The binder, a nanobody, covers a patch of the target made up of a helical face and two neighboring loops. The patch mixes greasy side chains with both acidic and basic ones. The target is a response regulatory domain-containing protein from an Omnitrophica bacterium. Residues in both chains are numbered sequentially along the sequences shown.

Target sequence: MPYIILLMEDDDVLRRYLAKLLRGDGFEVIEAPTIKTAVESVQEQKIDIVVADLKMPDDTAIGFMNKISDLRLHIPVIIMTAYGDWETYLEALDLGVCAYLNKPIEYSDLKEKIKIGLLKNKH

Starting binder sequence: QVQLQESGGGLVQAGGSLRVSCAASGRISDNYIVAWFRQAPGKEREFLAAMYREVVLQYGDSVRGRFTISRDYAKNSVDLQLDGLRPEDTAVYYCAALDTDGTHYSFESFDYWGQGTQVTVSS

Here is the predicted structure of the unmutated complex.
Amino acid sequence: MPYIILLMEDDDVLRRYLAKLLRGDGFEVIEAPTIKTAVESVQEQKIDIVVADLKMPDDTAIGFMNKISDLRLHIPVIIMTAYGDWETYLEALDLGVCAYLNKPIEYSDLKEKIKIGLLKNKH
Amino acid sequence: QVQLQESGGGLVQAGGSLRVSCAASGRISDNYIVAWFRQAPGKEREFLAAMYREVVLQYGDSVRGRFTISRDYAKNSVDLQLDGLRPEDTAVYYCAALDTDGTHYSFESFDYWGQGTQVTVSS
Repeated sequence: MPYIILLMEDDDVLRRYLAKLLRGDGFEVIEAPTIKTAVESVQEQKIDIVVADLKMPDDTAIGFMNKISDLRLHIPVIIMTAYGDWETYLEALDLGVCAYLNKPIEYSDLKEKIKIGLLKNKH
Repeated sequence: QVQLQESGGGLVQAGGSLRVSCAASGRISDNYIVAWFRQAPGKEREFLAAMYREVVLQYGDSVRGRFTISRDYAKNSVDLQLDGLRPEDTAVYYCAALDTDGTHYSFESFDYWGQGTQVTVSS
């Protein structure tokens, strides 16, 4: 069974491109253009790892992590951001983020972080 | 109607560096994926790197760690920094652009191509 990635990205072109690359590497990808859609997805099916842009149209990836924690879901989350700051980074660490990546993000680095996150979750 | 022009090619010694630039005759909009390719005589055209807005989408396996794609908004260009050059990097370097502003486009086929710039690496 392939691992299932929830990809939270509001930019349609970037989301489609990343999904294409991830699917080509053997992952199943659930695409979510909003936090609302992402929260619905984690409740509808098992998600193995989340890749999320920090800023989304309706909330942040931090807000998403708080929502899934309230639902008692323990899913590794990788955050991508163009505008990281120390306060947001520290908040993500306190919530147990799997990785925090500054844009521009090269796909092979993202793929490596996903593999690491999936291995940690198995243990 | 986008016309692409590469510049910055030339002759360089092995181990050296060059910067090739892709400029547009019109404005390269934020809705274009810009990519670099190369083709040596008798070989298939090889993908090197692609960029969308501020995001590096992908590097080709043969050039990862040596080549860097970047966007220069002041010059309206997408550049490829070529470091650690080897004789096998000798090729014509092409930039290409994919218009993502439509409802149907394919990441497998680019809409616009430049004429190419020659890079020659001497031993």

On the target, the helical part of the patch includes V13, L14, R16, Y17, L18 and K20, with Y107 and S108 further along the chain. D11 lies in one loop, and K103 to E106 form the other. In the starting binder, CDR2 lay across the middle: Y52 and R53 met the target's D11, V55 met L14, L57 met Y17, and Y59 met E106. CDR3 reached the basic end, where F107 lay against R16, Y17 and K20. All structures and outcomes here were computed by a prediction model, and none has been tested by experiment.

### Trial 1: Y52->I + Y59->H

Following Y52->I + Y59->H, both in CDR2, the target was predicted to be bound worse than by the incumbent, which was kept. Y52 had hydrogen-bonded to the target's D11 and also touched V13 and L14. Y59 had contacted E106, partly through a backbone hydrogen bond. Neither replacement was placed reliably. Isoleucine cannot make a side-chain hydrogen bond to D11, which may have contributed, but the pair was not separated.

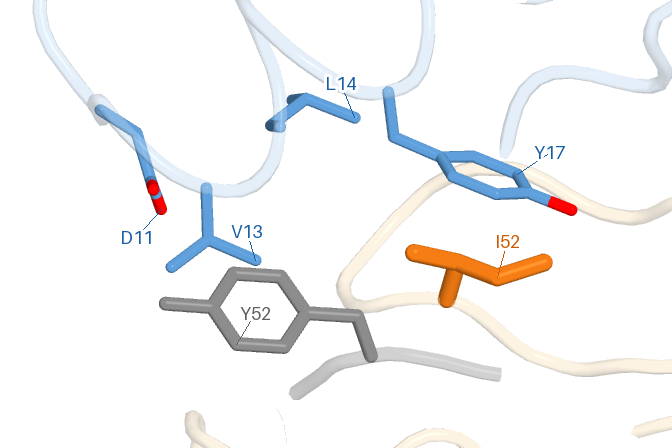
Y52->I in close-up, with the old side chain in gray, the new one in orange and the target's D11, V13, L14 and Y17 in blue. These views use one predicted model apiece and draw its polar contacts as dashes; some don't hold up in repeat predictions, and the text doesn't count them.

### Trial 2: Y59->F + Y105->N

Consider Y59->F in CDR2 with Y105->N in CDR3. Relative to the incumbent, the predicted affinity of the binder for the target was greatly lowered, and the incumbent stayed. Y105 had packed against the target's R16 and hydrogen-bonded to it, while Y59 had met E106. The new contacts could not be resolved. Asparagine is smaller than tyrosine and lacks its ring, a plausible cost beside R16, though either mutation could have been responsible.

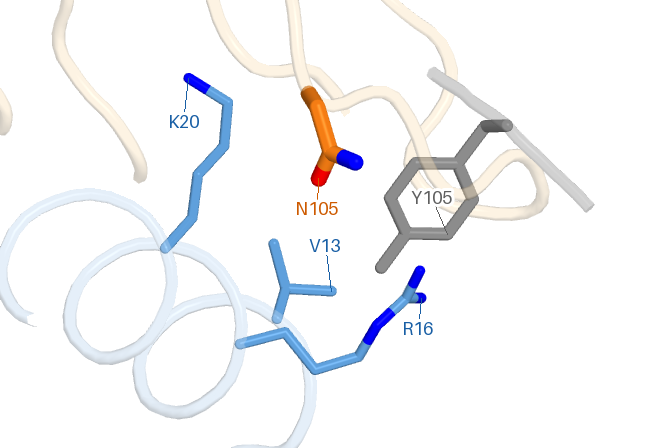
Y105->N laid onto the earlier design's pose, near the target's V13, R16 and K20.

### Trial 3: F107->N

With F107->N adopted in CDR3, the target was predicted to be held far more weakly, so the mutation was not carried forward. F107 had lain across the target's R16, Y17 and K20, and no dependable position emerged for N107. This mutation was made alone, so the loss belongs to it. The likely reason is that a small, polar side chain cannot replace the broad nonpolar surface of phenylalanine.

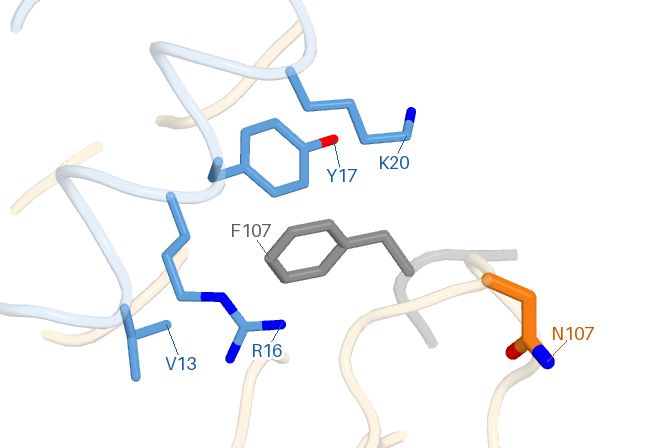
F107->N laid onto the earlier design's pose, near the target's V13, R16, Y17 and K20.

### Trial 4: Y52->I + L57->R

Engineered into the incumbent, Y52->I + L57->R was predicted to tighten binding to the target by a large margin, and both CDR2 mutations were carried forward. I52 gave up the contacts of Y52 with the target's D11 and V13, but kept L14 and gained Y17. L57 had packed on Y17; at R57 the recorded contacts were backbone-to-backbone hydrogen bonds with I105 and Y107. Elsewhere, I33 gained Y17, and R53 added packing on D11 and V13. Nonpolar isoleucine plausibly suited L14 and Y17, but the gain belongs to the pair.

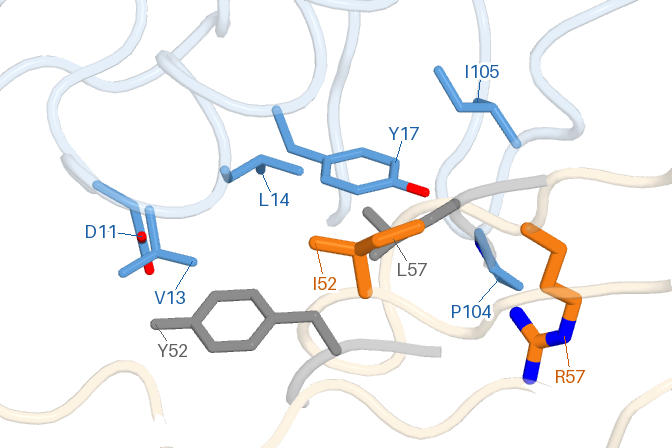
Y52->I and L57->R beside the target's D11, V13, L14, Y17, P104 and I105.

### Trial 5: R53->Q + F107->K

Following R53->Q in CDR2 and F107->K in CDR3, the target was predicted to be bound far worse than by the incumbent, which remained in place. R53 had formed a salt bridge with the target's D11, and F107 had covered R16, Y17 and K20. Neither new side chain settled into a trustworthy position. Glutamine carries no charge to pair with D11, while lysine brings positive charge towards R16 and K20. Their separate shares are unknown.

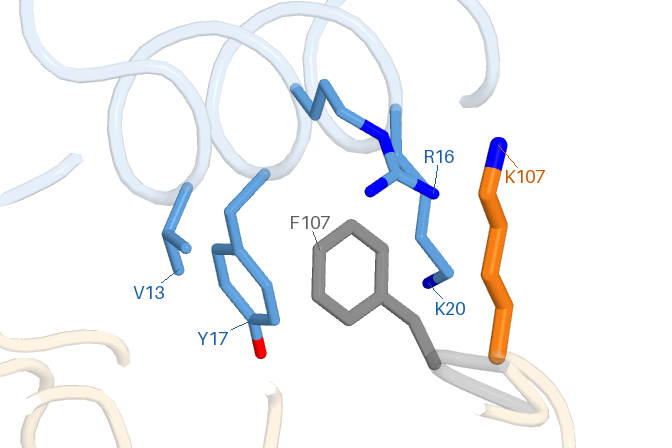
F107->K laid onto the earlier design's pose, near the target's V13, R16, Y17 and K20.

### Trial 6: R57->K + F107->E

Consider R57->K in CDR2 with F107->E in CDR3. Relative to the incumbent, the predicted affinity for the target was greatly lowered, and neither mutation was kept. K57 preserved the backbone hydrogen bonds to the target's I105 and Y107. E107, by contrast, held no lasting contact, despite a charge opposite to that of R16 and K20. This makes the lost aromatic surface at 107 the more plausible cause, though the pair was not separated.

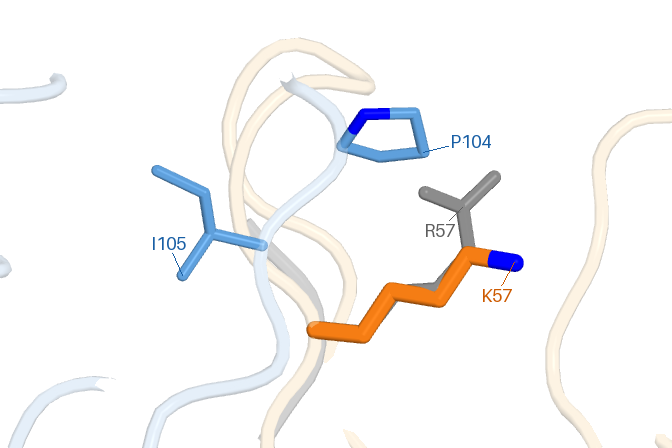
R57->K beside the target's P104 and I105.

### Trial 7: R57->T + T100->V

With R57->T in CDR2 and T100->V in CDR3 adopted, the target was predicted to be held more tightly, and both were carried forward. T57 kept the backbone hydrogen bonds to the target's I105 and Y107, so these did not depend on arginine. V100 still packed on V13, where a fully nonpolar side chain is a reasonable match. V56 no longer touched I105. The contacts do not show which mutation brought the improvement.

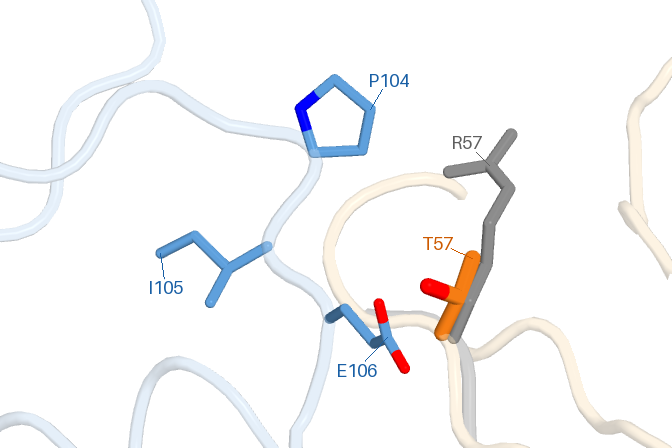
R57->T beside the target's P104, I105 and E106.

### Trial 8: Y59->R

Engineered into the incumbent, Y59->R in CDR2 was predicted to loosen binding to the target severely, so Y59 was retained. Y59 had packed against the target's E106. Arginine could in principle attract that acidic residue, yet R59 found no reliable placement. The loss belongs to this single mutation, but the contacts do not explain it.

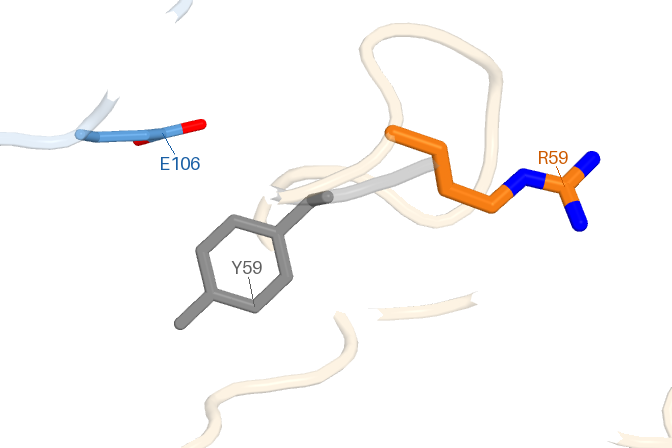
Y59->R laid onto the earlier design's pose, near the target's E106.

### Trial 9: I52->L + F107->L

Following I52->L in CDR2 and F107->L in CDR3, the target was predicted to be bound far worse than by the incumbent, which was unchanged. L52 still packed on the target's L14 and Y17. L107 kept Y17 and K20 but lost R16, perhaps because leucine lacks the flat ring of phenylalanine. Around them, I33 lost V13, R53 lost its packing on D11, and Q58 lost its hydrogen bond to Y17. Some new contacts formed, including V56 with Y17, without rescuing the prediction.

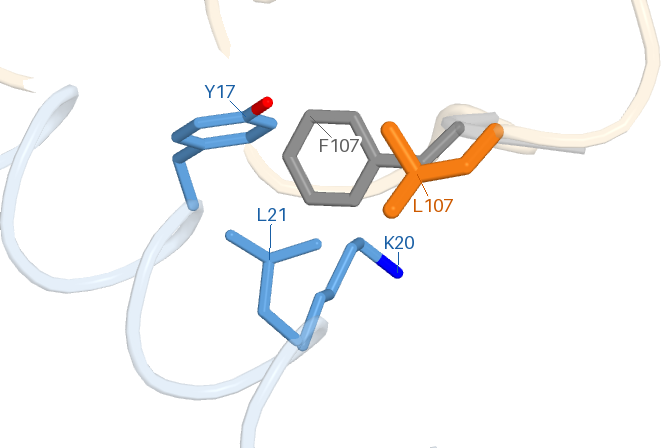
F107->L, with the old binder laid onto the new pose, near the target's Y17, K20 and L21.

### Trial 10: A50->W + V56->H

Consider A50->W with V56->H, both in CDR2. Relative to the incumbent, the predicted affinity for the target was greatly lowered, and both were dropped. A50 had made only marginal contact with the target's Y17, while V56 had packed on L14 and L18. The model gave no firm position for either replacement. Histidine is more polar than valine and probably suited the two leucines less well, but the much bulkier W50 could also have been at fault.

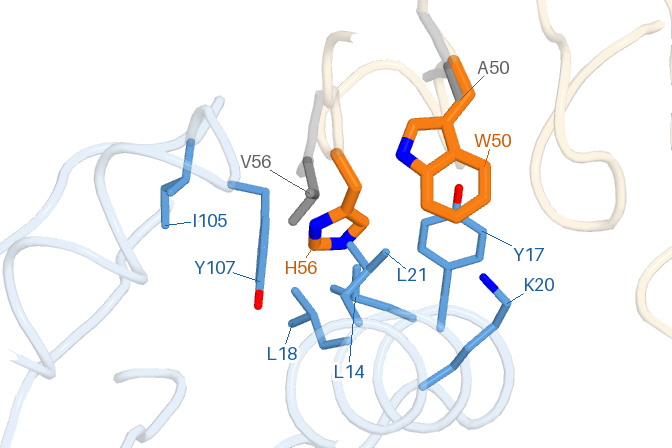
A50->W and V56->H laid onto the earlier design's pose, near the target's L14, Y17, L18, K20, L21, I105 and Y107.

### Trial 11: A50->N + R53->M

With A50->N and R53->M adopted in CDR2, the target was predicted to be held far more weakly, and the incumbent stood. N50 gained a hydrogen bond to the target's Y17, but M53 was left with only a faint contact to D11. The binder also shifted: I33 lost V13 and Y17, and R64 lost its hydrogen bond to S108. Uncharged methionine cannot form the salt bridge R53 had made with D11, a likely part of the loss.

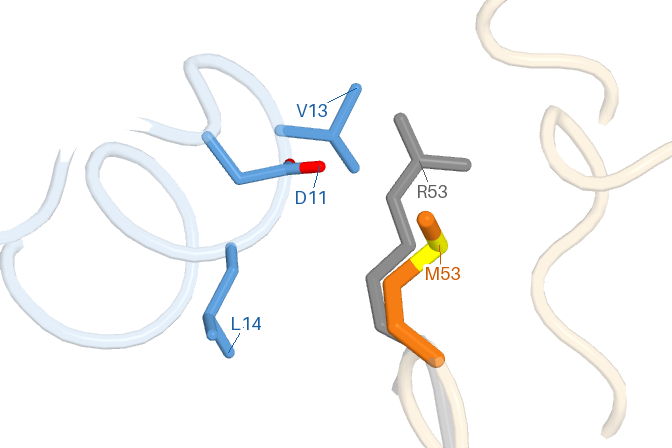
R53->M beside the target's D11, V13 and L14.

### Trial 12: I52->W + Y59->S

Engineered into the incumbent, I52->W + Y59->S was predicted to loosen binding to the target severely, and neither CDR2 mutation was kept. I52 had packed on the target's L14 and Y17, and Y59 on E106. No clear contacts could be assigned to W52 or S59. Tryptophan is much larger than isoleucine and may have fitted poorly, but this trial alone could not divide the blame.

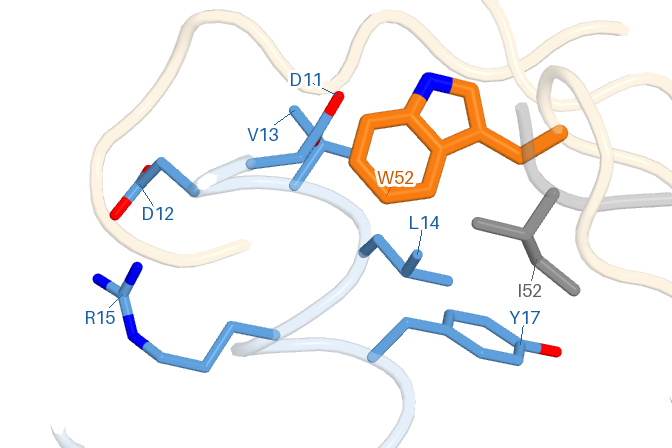
I52->W laid onto the earlier design's pose, near the target's D11, D12, V13, L14, R15 and Y17.

### Trial 13: I52->Q + F107->K

Following I52->Q in CDR2 and F107->K in CDR3, the target was predicted to be bound far worse than by the incumbent, which was retained. The mutations replaced the nonpolar contacts of I52 with the target's L14 and Y17, and those of F107 with R16, Y17 and K20. Neither newcomer was modelled with certainty. Both are more polar than the residues they replaced, a plausible drawback at these positions, though their effects remained entangled.

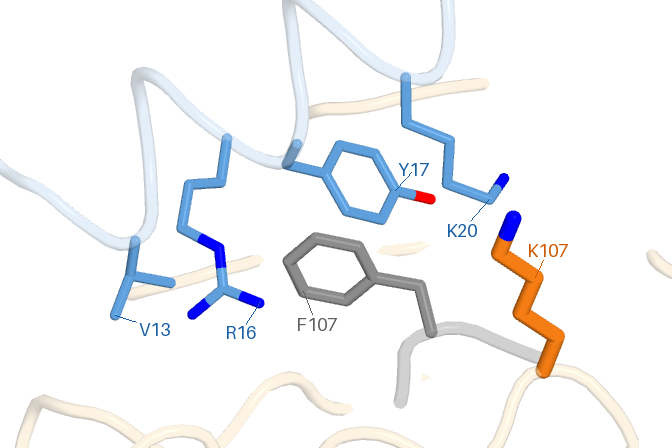
F107->K laid onto the earlier design's pose, near the target's V13, R16, Y17 and K20.

### Trial 14: V56->M + F107->Y

Consider V56->M in CDR2 with F107->Y in CDR3. Relative to the incumbent, the predicted affinity for the target was greatly lowered, and neither was carried forward. M56 kept the target's L14 and L18 and added I105. Y107 held Y17 and K20 but not R16, and neighboring Y105 also lost its packing and hydrogen bond to R16. The weakened contact with R16 may have mattered, but the size of the loss was not fully explained.

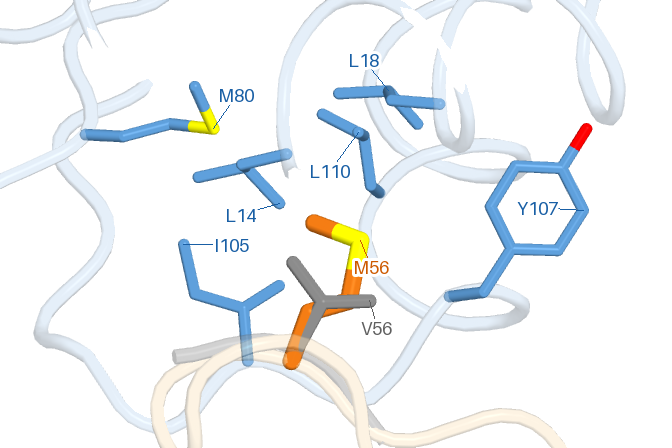
V56->M beside the target's L14, L18, M80, I105, Y107 and L110.

### Trial 15: R53->Y + V55->L

With R53->Y and V55->L adopted in CDR2, the target was predicted to be held far more weakly, leaving the incumbent in place. R53 had paired with the target's D11. V55 had packed on L14 and K103 and shared backbone hydrogen bonding with I105. The replacements' contacts remained uncertain. Tyrosine lacks the positive charge that had matched D11, a probable cost, but the part played by V55->L is unknown.

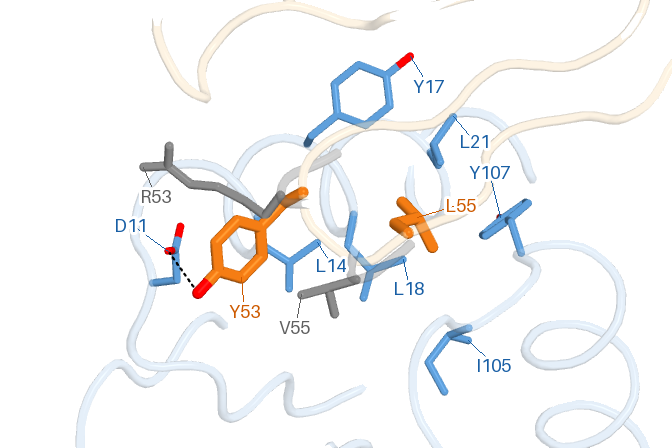
R53->Y and V55->L near the target's D11, L14, Y17, L18, L21, I105 and Y107.

### Trial 16: V56->L

Engineered into the incumbent, V56->L in CDR2 was predicted to tighten binding to the target, and it was carried forward. L56 kept the contacts of V56 with the target's L14 and L18 and extended to I105 and Y107. Leucine's larger nonpolar side chain probably accounts for the gain, which came despite the loss of the salt bridge between R64 and E106. As the only mutation, V56->L earns the credit.

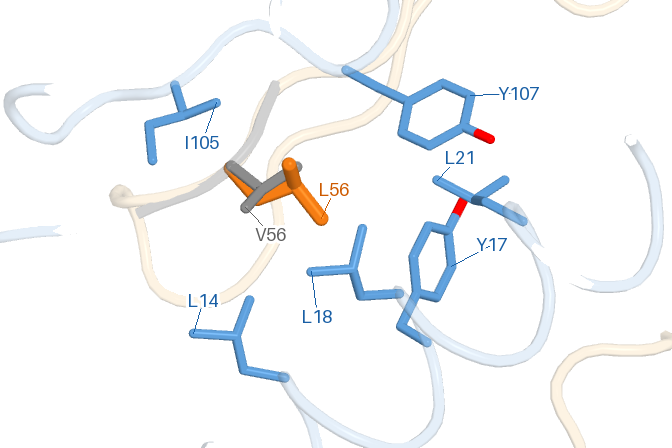
V56->L beside the target's L14, Y17, L18, L21, I105 and Y107.

### Trial 17: Y59->S

Following Y59->S in CDR2, the target was predicted to be bound about as well as by the incumbent, which was kept. Y59 had packed on the target's E106; S59 met it through a backbone hydrogen bond instead. T57 also gained a hydrogen bond to E106, while L56 lost I105. These exchanges plausibly offset one another. The result also makes I52->W the likelier culprit in trial 12, although the incumbent had since gained L56.

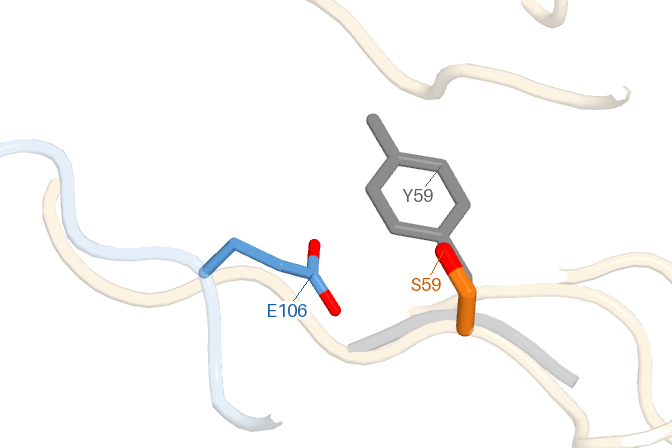
Y59->S beside the target's E106.

### The best design and what this target wants

The best design was the one from trial 16. It carried Y52->I, V56->L, L57->T and T100->V relative to the start, and its predicted binding was far stronger than the starting binder's.

Final binder sequence: QVQLQESGGGLVQAGGSLRVSCAASGRISDNYIVAWFRQAPGKEREFLAAMIREVLTQYGDSVRGRFTISRDYAKNSVDLQLDGLRPEDTAVYYCAALDVDGTHYSFESFDYWGQGTQVTVSS

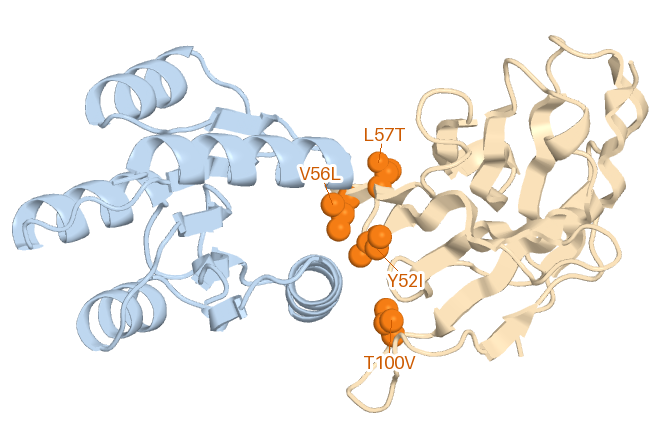
The whole final complex, with the target in pale blue, the binder in pale orange and the side chains that differ from the start as orange spheres.

The predictions favor a nonpolar CDR2 center against the target's helical face. At 56, leucine was the clearest gain, reaching L14, L18, I105 and Y107. At 52, isoleucine served well against L14 and Y17; leucine, glutamine and tryptophan appeared only in losing pairs, so the case against each is provisional.

Position 107 calls for phenylalanine against R16, Y17 and K20. Asparagine failed alone, and lysine, glutamate, leucine and tyrosine all failed in combinations. Opposite charge, or even another aromatic ring, did not visibly compensate.

At 53, arginine's positive charge suits D11. Every uncharged replacement accompanied a large predicted loss, though always with a second mutation. Position 57 contributes mainly backbone hydrogen bonds to I105 and Y107, so its side chain seems open to change, with threonine present in the best design. Valine at 100 is compatible with V13, but its own benefit was never isolated.

Position 59, facing E106, tolerated serine in place of tyrosine but not arginine, so charge matching alone is a poor guide there. The predictions advise caution with changes at 50, 55 and 105, whose only trials were losing pairs. Overall, they favor keeping the phenylalanine and arginine anchors while filling the greasy center between them.